Student: The target is methylated-DNA--[protein]-cysteine S-methyltransferase from a Deltaproteobacteria bacterium: MTRYQSKVNFPPIAGIEIEVSKLGLRRLILLPGEYFKKYKLSGSRTTLADNWCDKLDLVLEVETQLLEYLEGRRRSFSIPLDLDIGTDFQKRVWGILQEIPYGCYSTYKEIAKKAGKPHAARAVGNACAANPIPIIIPCHRVIRTDGRLGGYTSCVNAKKALLMLEGAI

The starting Fv, numbered sequentially along each chain: VH: QVQLVQSGAEVKKPGASVKVSCKASGYDFTNLDMNWVRQAPGQGLEWIGWIDREDSETKYNEKFKGRVTMTRDTSISTAYMELSRLRSDDTAVYYCATEIWIYYINDDYWGQGTLVTVSS VL: DIQMTQSPSSLSASVGDRVTITCKASQNIDDVLAWFQQKPGKAPKALIYSAKRLQSGVPSRFSGSGSGTDFTLTISSLQPEDFATYYCQQQLSDSHTFGQGTKLEIK

The predicted pose of the binder on its target:
């Protein structure tokens, strides 16, 4: 398992933590400014679990694509994902989330319908909250039926900023 | 660590109302959905409903619709369940419960229960 | 509403036995099912979430399996503290429902 932290400039997101496995990108954490300042990370890189060139290449590719996206220069990702930790229902929901285009949004109710479970909007919301790879699995593109952004979508409440970057709101 | 502490036992007459409280600590209350579950003596668990952490939207078991009201007061980290027009078969232990998702991991917390006795 | 049917409603077993409790949903709920343990006079405690995932602190002798409509809770080697009532709950639909419970007694 290889972990890597990088500084970014996209308020409220101040940093990212990237964790990869042999199968791909496993976890992405969006770090707020107060968290980043509290732990005082020097430079862009803090920890690598091993010296494997392929794992370092994947980490740097993930960092590159995320920075391009946050700078408004990328709209889609070509990163292999490791979602083995997800339940069958979670992986079904996360797969449907990945179909939501850049600059668009869907509702929890519509995702539930696409999952074949039209009365499961809250279970979909829980699956969105459990998303291990925000941005790349675009849980920020899911809102409530009444048009509210909804509550928690990741460890960092960056949902509004990401939707504004994409021009969806 | 999340802790849910409920109000004390109540004795009510048929036709009255009861309001049970559930005070949360050890976690940000504004991020807690609250479920209410009851258990009549010698019987199984029965889901009553939930109240949403963000906008206080509610969903009630149809059995209780029209008689149950769930509310919350974020300033004192407390959720409430009020049941009106009580009947003797509403005698039960009433629980508040919440679950928290951190990443893909689920955590589950319950209050100690509140015995409500409805007798004539 | 999605109905949950547990089987058996009660059983007796000895310490060291392998115990199996089943739960059937009236509709497909994928793996969105929890198992709870309740001892007399106590609040329920979650053992299993998402059909097969152990809650933190739950002994590995407990396991869950199943998807869709048929689910199983297994205790591989029964211990004295495992004598309790067990409930499944579907959490897929917004209107949650419990099974009727399975009482596990010592004998």
């Amino acid at each position: 398992m290889t972990r890597y932290q990088s500084k970014v400039n996209f308020p409220p997101i101040a940093g990212i933590e990237i964790e990869v496995s042999k199968l791909g990108l496993r976890r992405l954490i969006l770090l707020p400014g107060e968290y980043f300042k509290k732990y005082k990370l020097s430079g862009s890189r803090t920890t690598l679990a091993d010296n494997w060139c392929d794992k370092l290449d994947l980490v740097l590719e993930v960092e590159t694509q995320l920075l391009e996206y946050l700078e408004g220069r990328r709209r889609s990702f070509s990163i292999p994902l490791d979602l083995d930790i997800g339940t069958d229902f979670q992986k079904r929901v996360w797969g449907i989330l990945q179909e939501i285009p850049y600059g668009c949004y869907s509702t929890y109710k519509e995702i539930a319908k696409k999952a074949g479970k039209p009365h499961a909007a809250r279970a979909v919301g829980n699956a969105c909250a459990a998303n291990p790879i925000p941005i790349i699995i675009p849980c920020h593109r899911v809102i409530r039926t009444d048009g509210r952004l909804g509550g928690y979508t990741s460890c960092v409440n960056a949902k509004k900023a990401l939707l504004m970057l994409e021009g969806a709101i | 660590q999340v802790q849910l502490v409920q109000s004390g036992a109540e004795v009510k007459k048929p036709g009255a109302s009861v309001k049970v409280s559930c005070k949360a600590s050890g976690y940000d209350f504004t991020n807690l959905d609250m479920n209410w579950v009851r258990q009549a003596p010698g019987q199984g668990l029965e889901w009553i409903g939930w109240i949403d952490r963000e906008d206080s939207e509610t969903k009630y078991n149809e059995k209780f619709k029209g008689r149950v009201t769930m509310t919350r007061d974020t300033s004192i980290s407390t959720a409430y369940m009020e049941l009106s027009r009580l009947r003797s078969d509403d005698t039960a232990v009433y629980y508040c419960a919440t679950e928290i998702w951190i990443y893909y991991i689920n955590d589950d917390y319950w209050g100690q229960g509140t015995l409500v006795t409805v007798s004539s | 509403d999605i109905q949950m049917t547990q089987s058996p409603s009660s059983l007796s077993a000895s310490v060291g036995d392998r115990v199996t409790i089943t739960c059937k949903a009236s509709q497909n709920i994928d793996d969105v099912l929890a198992w709870f343990q309740q001892k007399p006079g106590k609040a329920p405690k979650a053992l299993i979430y998402s059909a097969k995932r152990l809650q933190s602190g739950v002994p590995s002798r407990f396991s869950g399996s199943g998807s869709g409509t048929d689910f199983t809770l297994t205790i591989s080697s029964l211990q004295p503290e495992d004598f309790a009532t067990y409930y499944c709950q579907q959490q897929l639909s917004d209107s949650h429902t419990f099974g009727q419970g399975t009482k596990l007694e010592i004998k």

Tutor: Every structure and binding outcome here is computed, with no experiment behind it.

Student: VH Asp52 salt-bridges to target Arg122, and VL Val32 rests on target Phe89. Are VH Asp52 to Tyr and VL Val32 to Ile bad news for binding?

Tutor: No, the prediction is neutral, so the start remains our working design. Tyrosine packs against Arg122, perhaps offsetting the lost bridge, and isoleucine still meets Phe89.

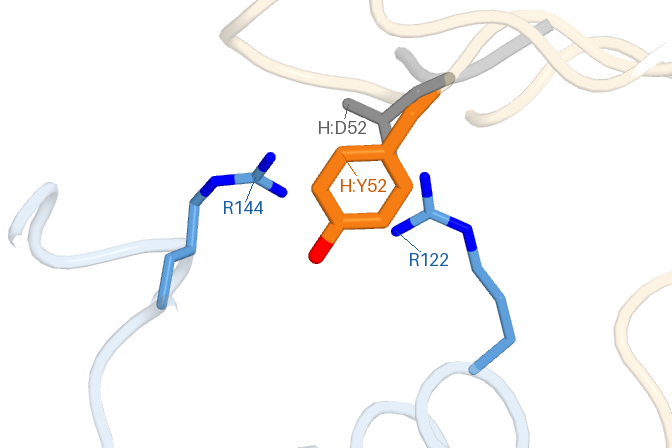
VH Asp52 to Tyr near Arg122 and Arg144, with the old side chain gray, the new orange and target residues blue. In every panel, a dashed line is a polar contact in that particular model; a bond that most other predictions lack is treated as absent in the text.

Student: Say we engineer in VH Glu54 to Asp and VH Tyr104 to His. They touch target Gly150 and Gly151, and Ile85, respectively. Gain, loss or no change?

Tutor: No real predicted change, so neither stays. Both keep those contacts, probably because the chemistry is similar, though VH Tyr103 loses target Pro132.

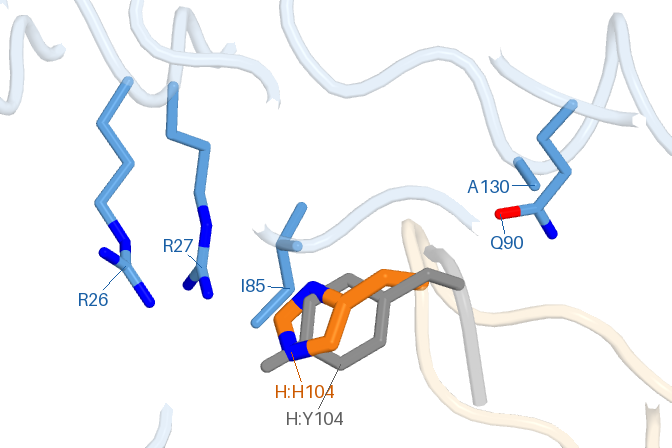
VH Tyr104 to His near target Arg26, Ile85 and Ala130.

Student: VL Asp30 bridges to target Arg92 and Lys117 and touches Phe89; VL Leu92 contacts Phe89, Lys117 and Ala120. Would VL Asp30 to Asn with VL Leu92 to Phe mature affinity?

Tutor: No, predicted affinity erodes sharply, and no reliable pose emerges. Phenylalanine may crowd that site, but the lost charge could also matter.

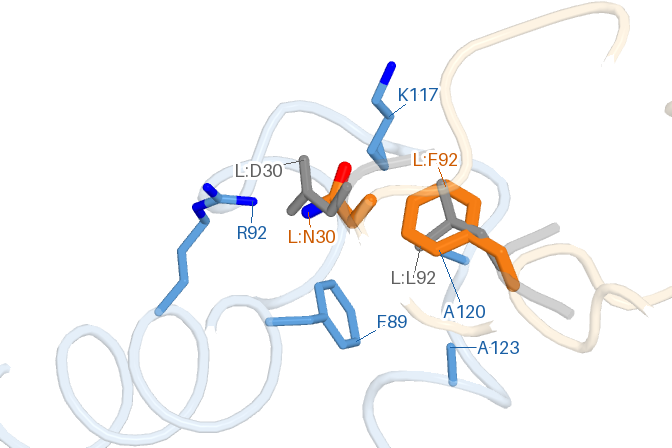
VL Leu92 to Phe and Asp30 to Asn near target Phe89, Arg92 and Lys117.

Student: VH Tyr103 lies against target Arg27 and Pro132, and VL Asn28 hydrogen-bonds to Lys117. Do VH Tyr103 to Leu and VL Asn28 to Tyr hurt?

Tutor: Yes, modelled binding suffers badly. The mutant has no dependable placement, so I can only suspect the lost ring or the added bulk.

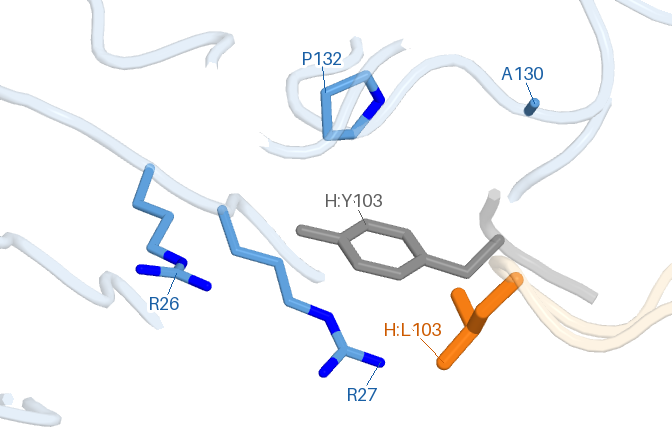
VH Tyr103 to Leu near target Arg27 and Pro132.

Student: Suppose we make VH Arg53 to Lys and VH Ile105 to Thr. The arginine sits near target Arg122; the isoleucine has no consistent contact. Which way does binding go?

Tutor: A predicted gain, and both enter the working design. Neither new residue steadily touches the target. Easing repulsion with Arg122 may help, although lysine is also positive.

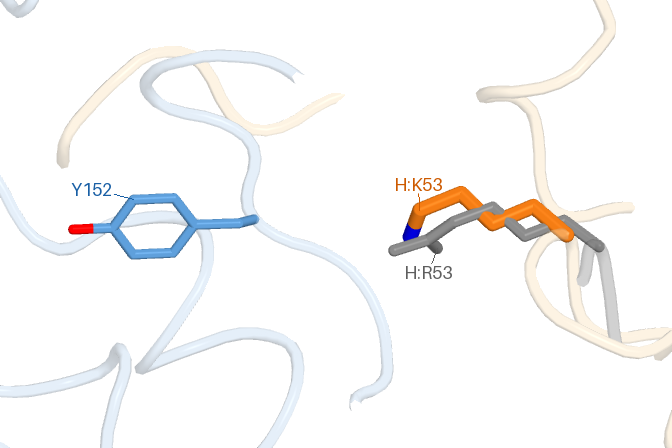
VH Arg53 to Lys near target Tyr152.

Student: Are VL Asp30 to Tyr and VL Arg53 to Lys affinity-maturing? The aspartate has its two salt bridges; the arginine touches target Thr87 and bonds to the Ile85 and Gly86 backbone.

Tutor: No, computed affinity stays flat, and we keep neither. Tyrosine packs on target Phe89, Arg92 and Lys117 and bonds to the Ala115 backbone, plausibly replacing the bridges. Lysine loses only Gly86.

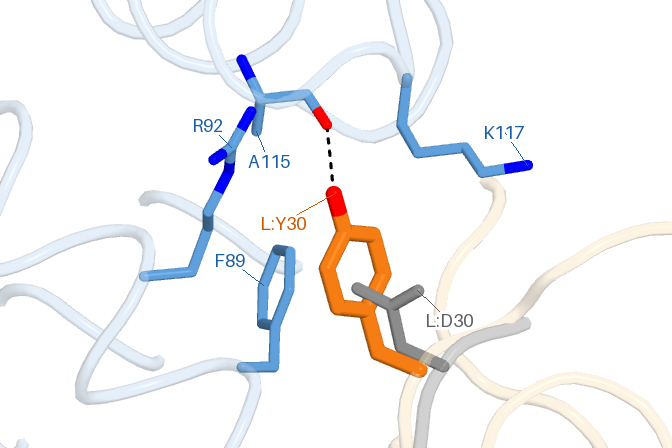
VL Asp30 to Tyr near target Phe89, Arg92, Ala115 and Lys117.

Student: Is there trouble in VL Arg53 to Tyr, at target Ile85 to Thr87, plus VL Leu92 to Trp, at Phe89, Lys117 and Ala120?

Tutor: Yes, predicted binding falls steeply, with no trustworthy pose. Both mutants with a ring at VL 92 fare badly, suggesting limited room, though each carries another mutation.

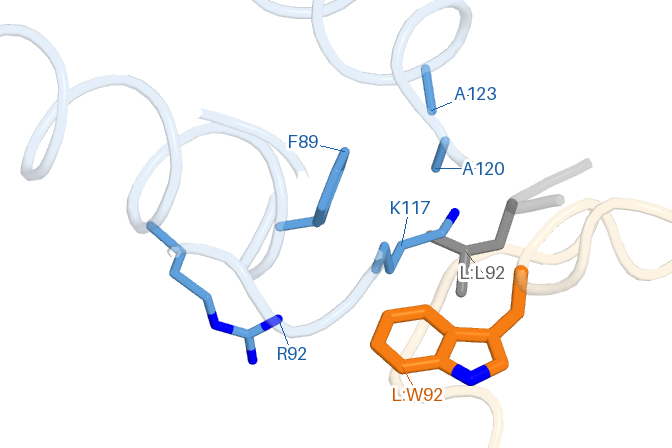
VL Leu92 to Trp near target Phe89, Lys117 and Ala120.

Student: Say we pair VH Glu54 to Asp, at target Gly150 and Gly151, with VH Asp108 to Ser, which has no regular contact. Gain or loss?

Tutor: A modelled gain, and both carry forward. The contacts are unchanged and don't explain it. Asp54 appeared in a neutral pair earlier, which hints at Ser108 without isolating it.

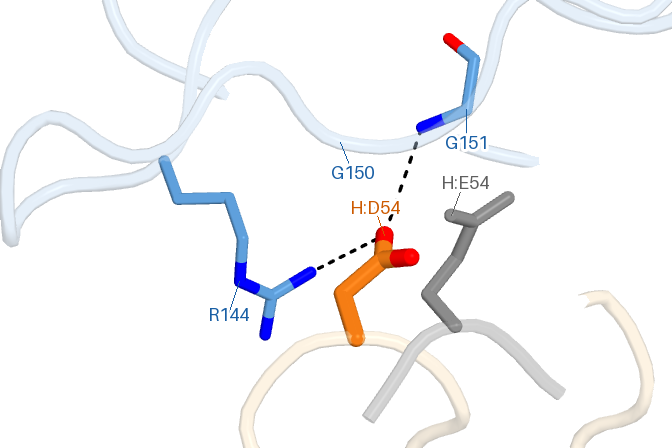
VH Glu54 to Asp near target Arg144, Gly150 and Gly151.

Student: VL Asp31 bonds to the backbone of target Asp88, despite their like charges, and VL Ser50 touches Thr87. Would VL Asp31 to Leu with VL Ser50 to Asn improve affinity?

Tutor: No, expected affinity drops heavily, and the pose is unresolved. Leucine's side chain cannot hydrogen-bond, and asparagine may be too large; either could be responsible.

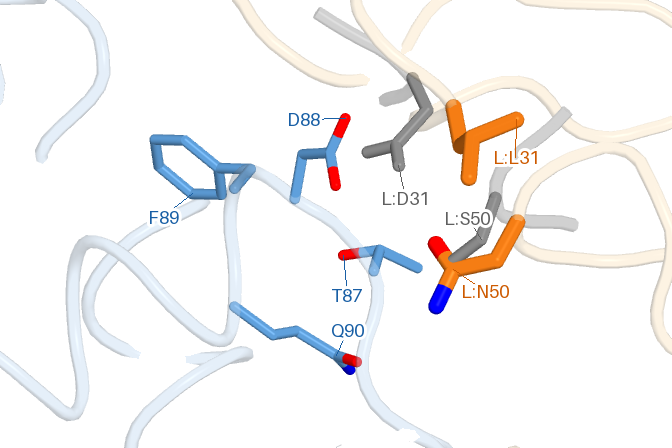
VL Asp31 to Leu and Ser50 to Asn near target Thr87, Asp88 and Phe89.

Student: VL Asp30 to Ile removes the bridges to target Arg92 and Lys117, while VL Ser95 to Leu alters a residue without steady contact. Bad news?

Tutor: Good news: predicted binding rises, and the working design takes both. Isoleucine packs on target Asp88, Phe89, Arg92 and Lys117, whose long side chains offer nonpolar surface. That may beat exposed salt bridges, though Leu95, still without contact, could contribute.

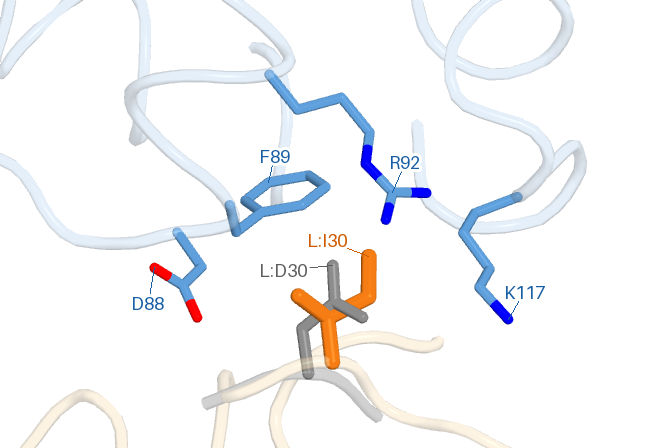
VL Asp30 to Ile near target Asp88, Phe89, Arg92 and Lys117.

Student: VH Asp54 now only grazes target Arg144, Gly150 and Gly151. VL Asp94 bonds to the His119 and Arg122 backbone and packs on Arg122. What comes of VH Asp54 to Leu with VL Asp94 to Glu?

Tutor: No real computed change, so we move on without them. Leucine meets Gly150, and glutamate keeps only His119. New contacts, including VH Asn35 with target Arg122, may compensate.

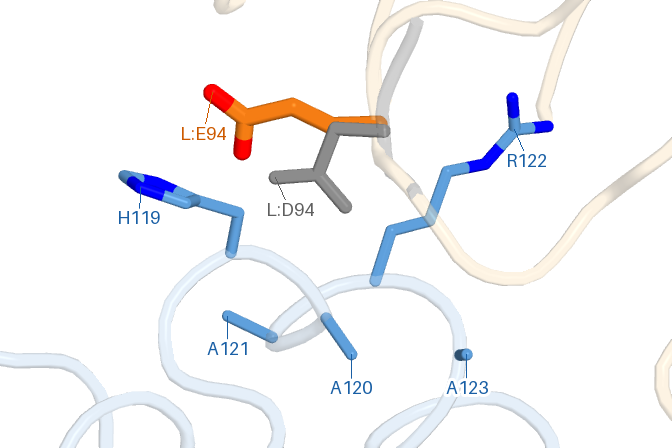
VL Asp94 to Glu near target His119 and Arg122.

Student: VH Tyr104 now packs on target Ile85, Gly86, Trp94 and Pro132, and bonds to Arg26, Gln90 and Ala130. Does VH Tyr104 to Asp mature affinity, alongside VL Asp94 to Ser at His119 and Arg122?

Tutor: No, predicted affinity erodes greatly. Aspartate retains only Ile85, and serine just brushes His119. A small charged group probably suits that nonpolar pocket poorly, but both positions lose contacts.

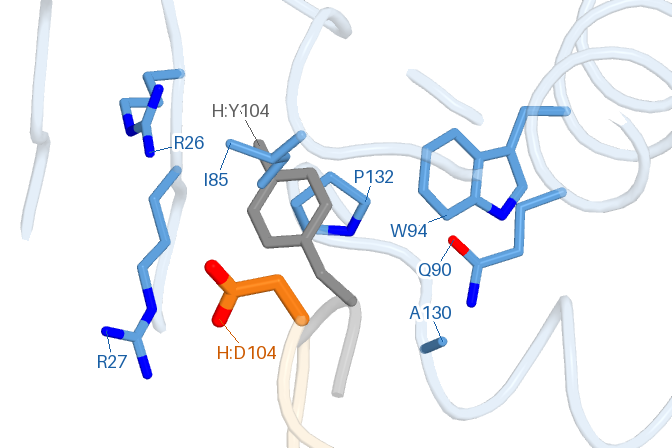
VH Tyr104 to Asp near target Ile85, Trp94 and Pro132.

Student: VH Trp50 packs on target Arg122, and VL Asn28 bonds through its backbone to Lys117. Do VH Trp50 to Asp and VL Asn28 to Trp cost us?

Tutor: Yes, modelled binding suffers severely, although aspartate bridges to Arg122 and the Lys117 bond survives. VL Ile30 also loses target Arg92. Perhaps charge cannot replace the ring's packing, or bulk at VL 28 disturbs its loop.

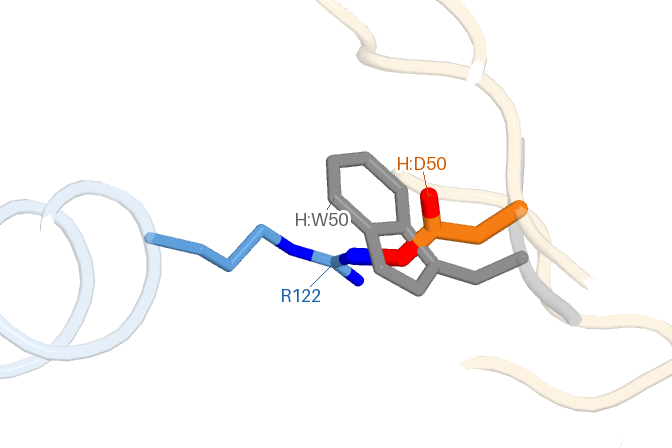
VH Trp50 to Asp near target Arg122.

Student: Say we introduce VH Tyr103 to Trp, against target Arg27, Ile29 and Pro132, and VL Asp31 to Gly, which bonds to the Asp88 and Phe89 backbone. Gain or loss?

Tutor: A large predicted loss. Tryptophan misses Pro132, glycine makes no lasting contact, and VH Tyr104 loses its bond to target Ala130. The larger ring may shift the loop while glycine removes an anchor.

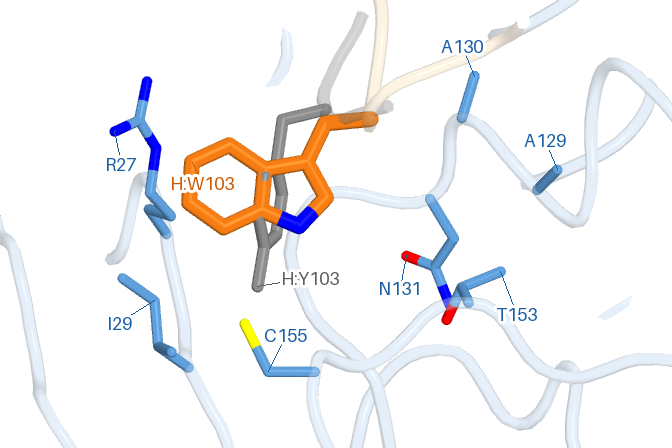
VH Tyr103 to Trp near target Arg27, Ile29 and Ala130.

Student: Would VH Tyr104 to Leu, in the target's Ile85, Trp94 and Pro132 pocket, be affinity-maturing with VL Leu92 to Ile, at Phe89, Lys117 and Ala120?

Tutor: No, expected affinity stays level, and neither is kept. Leucine holds those three pocket contacts without the hydrogen bonds, and isoleucine keeps all its partners. Filling the pocket seems to matter more than tyrosine's hydroxyl.

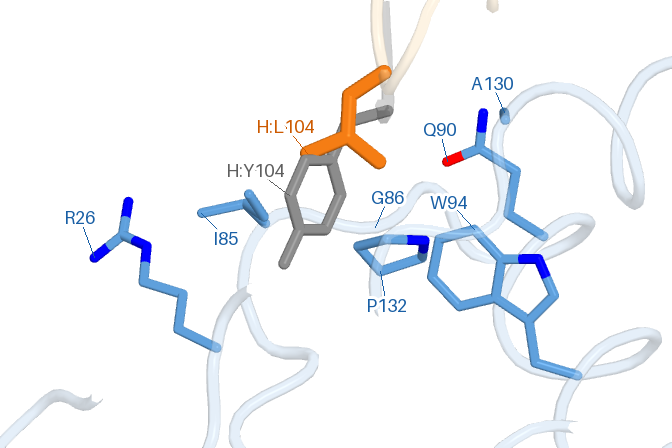
VH Tyr104 to Leu near target Ile85, Trp94 and Pro132.

Student: VH Asn31 has no stable contact, and VL Arg53 still engages target Ile85, Gly86 and Thr87. Are VH Asn31 to Leu and VL Arg53 to Val bad news?

Tutor: No, predicted binding rises, and both stay. Leucine reaches target Val156, while valine only skims Thr87. VH Tyr103 gains target Pro134 and a bond to the Leu30 backbone. The added packing may outweigh the lost bonds.

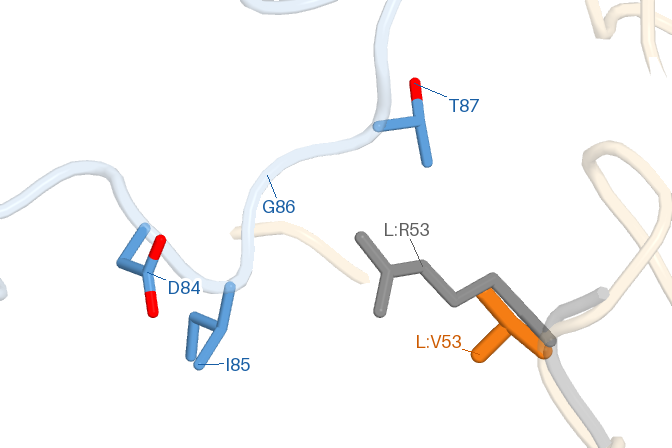
VL Arg53 to Val near target Ile85, Gly86 and Thr87.

Student: Which design is best overall?

Tutor: That last mutant, predicted to bind far better than the start, with a confidently modelled interface: VH: QVQLVQSGAEVKKPGASVKVSCKASGYDFTLLDMNWVRQAPGQGLEWIGWIDKDDSETKYNEKFKGRVTMTRDTSISTAYMELSRLRSDDTAVYYCATEIWIYYTNDSYWGQGTLVTVSS VL: DIQMTQSPSSLSASVGDRVTITCKASQNIIDVLAWFQQKPGKAPKALIYSAKVLQSGVPSRFSGSGSGTDFTLTISSLQPEDFATYYCQQQLSDLHTFGQGTKLEIK

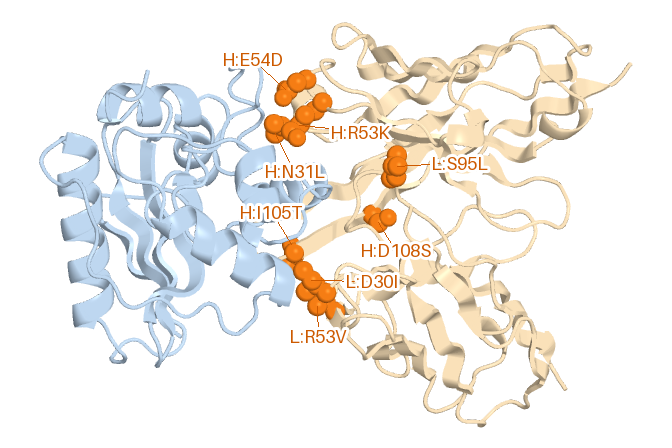
The final complex, target pale blue and binder pale orange, with side chains differing from the start as orange spheres.

Student: So what does this target want?

Tutor: The predictions favor nonpolar packing supported by selected polar contacts. VH Trp101, Tyr103 and Tyr104 cover the surface around target Ala130 and Pro132, with VH 104 accepting a ring or leucine. VH Trp50, Asp33 and Asp52 surround target Arg122, and VH Leu31 reaches Val156. Around target Phe89, they favor aliphatic residues at VL 30, 32 and 92, with VL Asp31 and Asp94 bonding to nearby target backbone.

They disfavor rings at VL 28 and 92, aspartate at VH 50 or 104, and replacing VH Tyr103 or VL Asp31. Since the mutations all come in pairs, each warning about a single position remains an inference.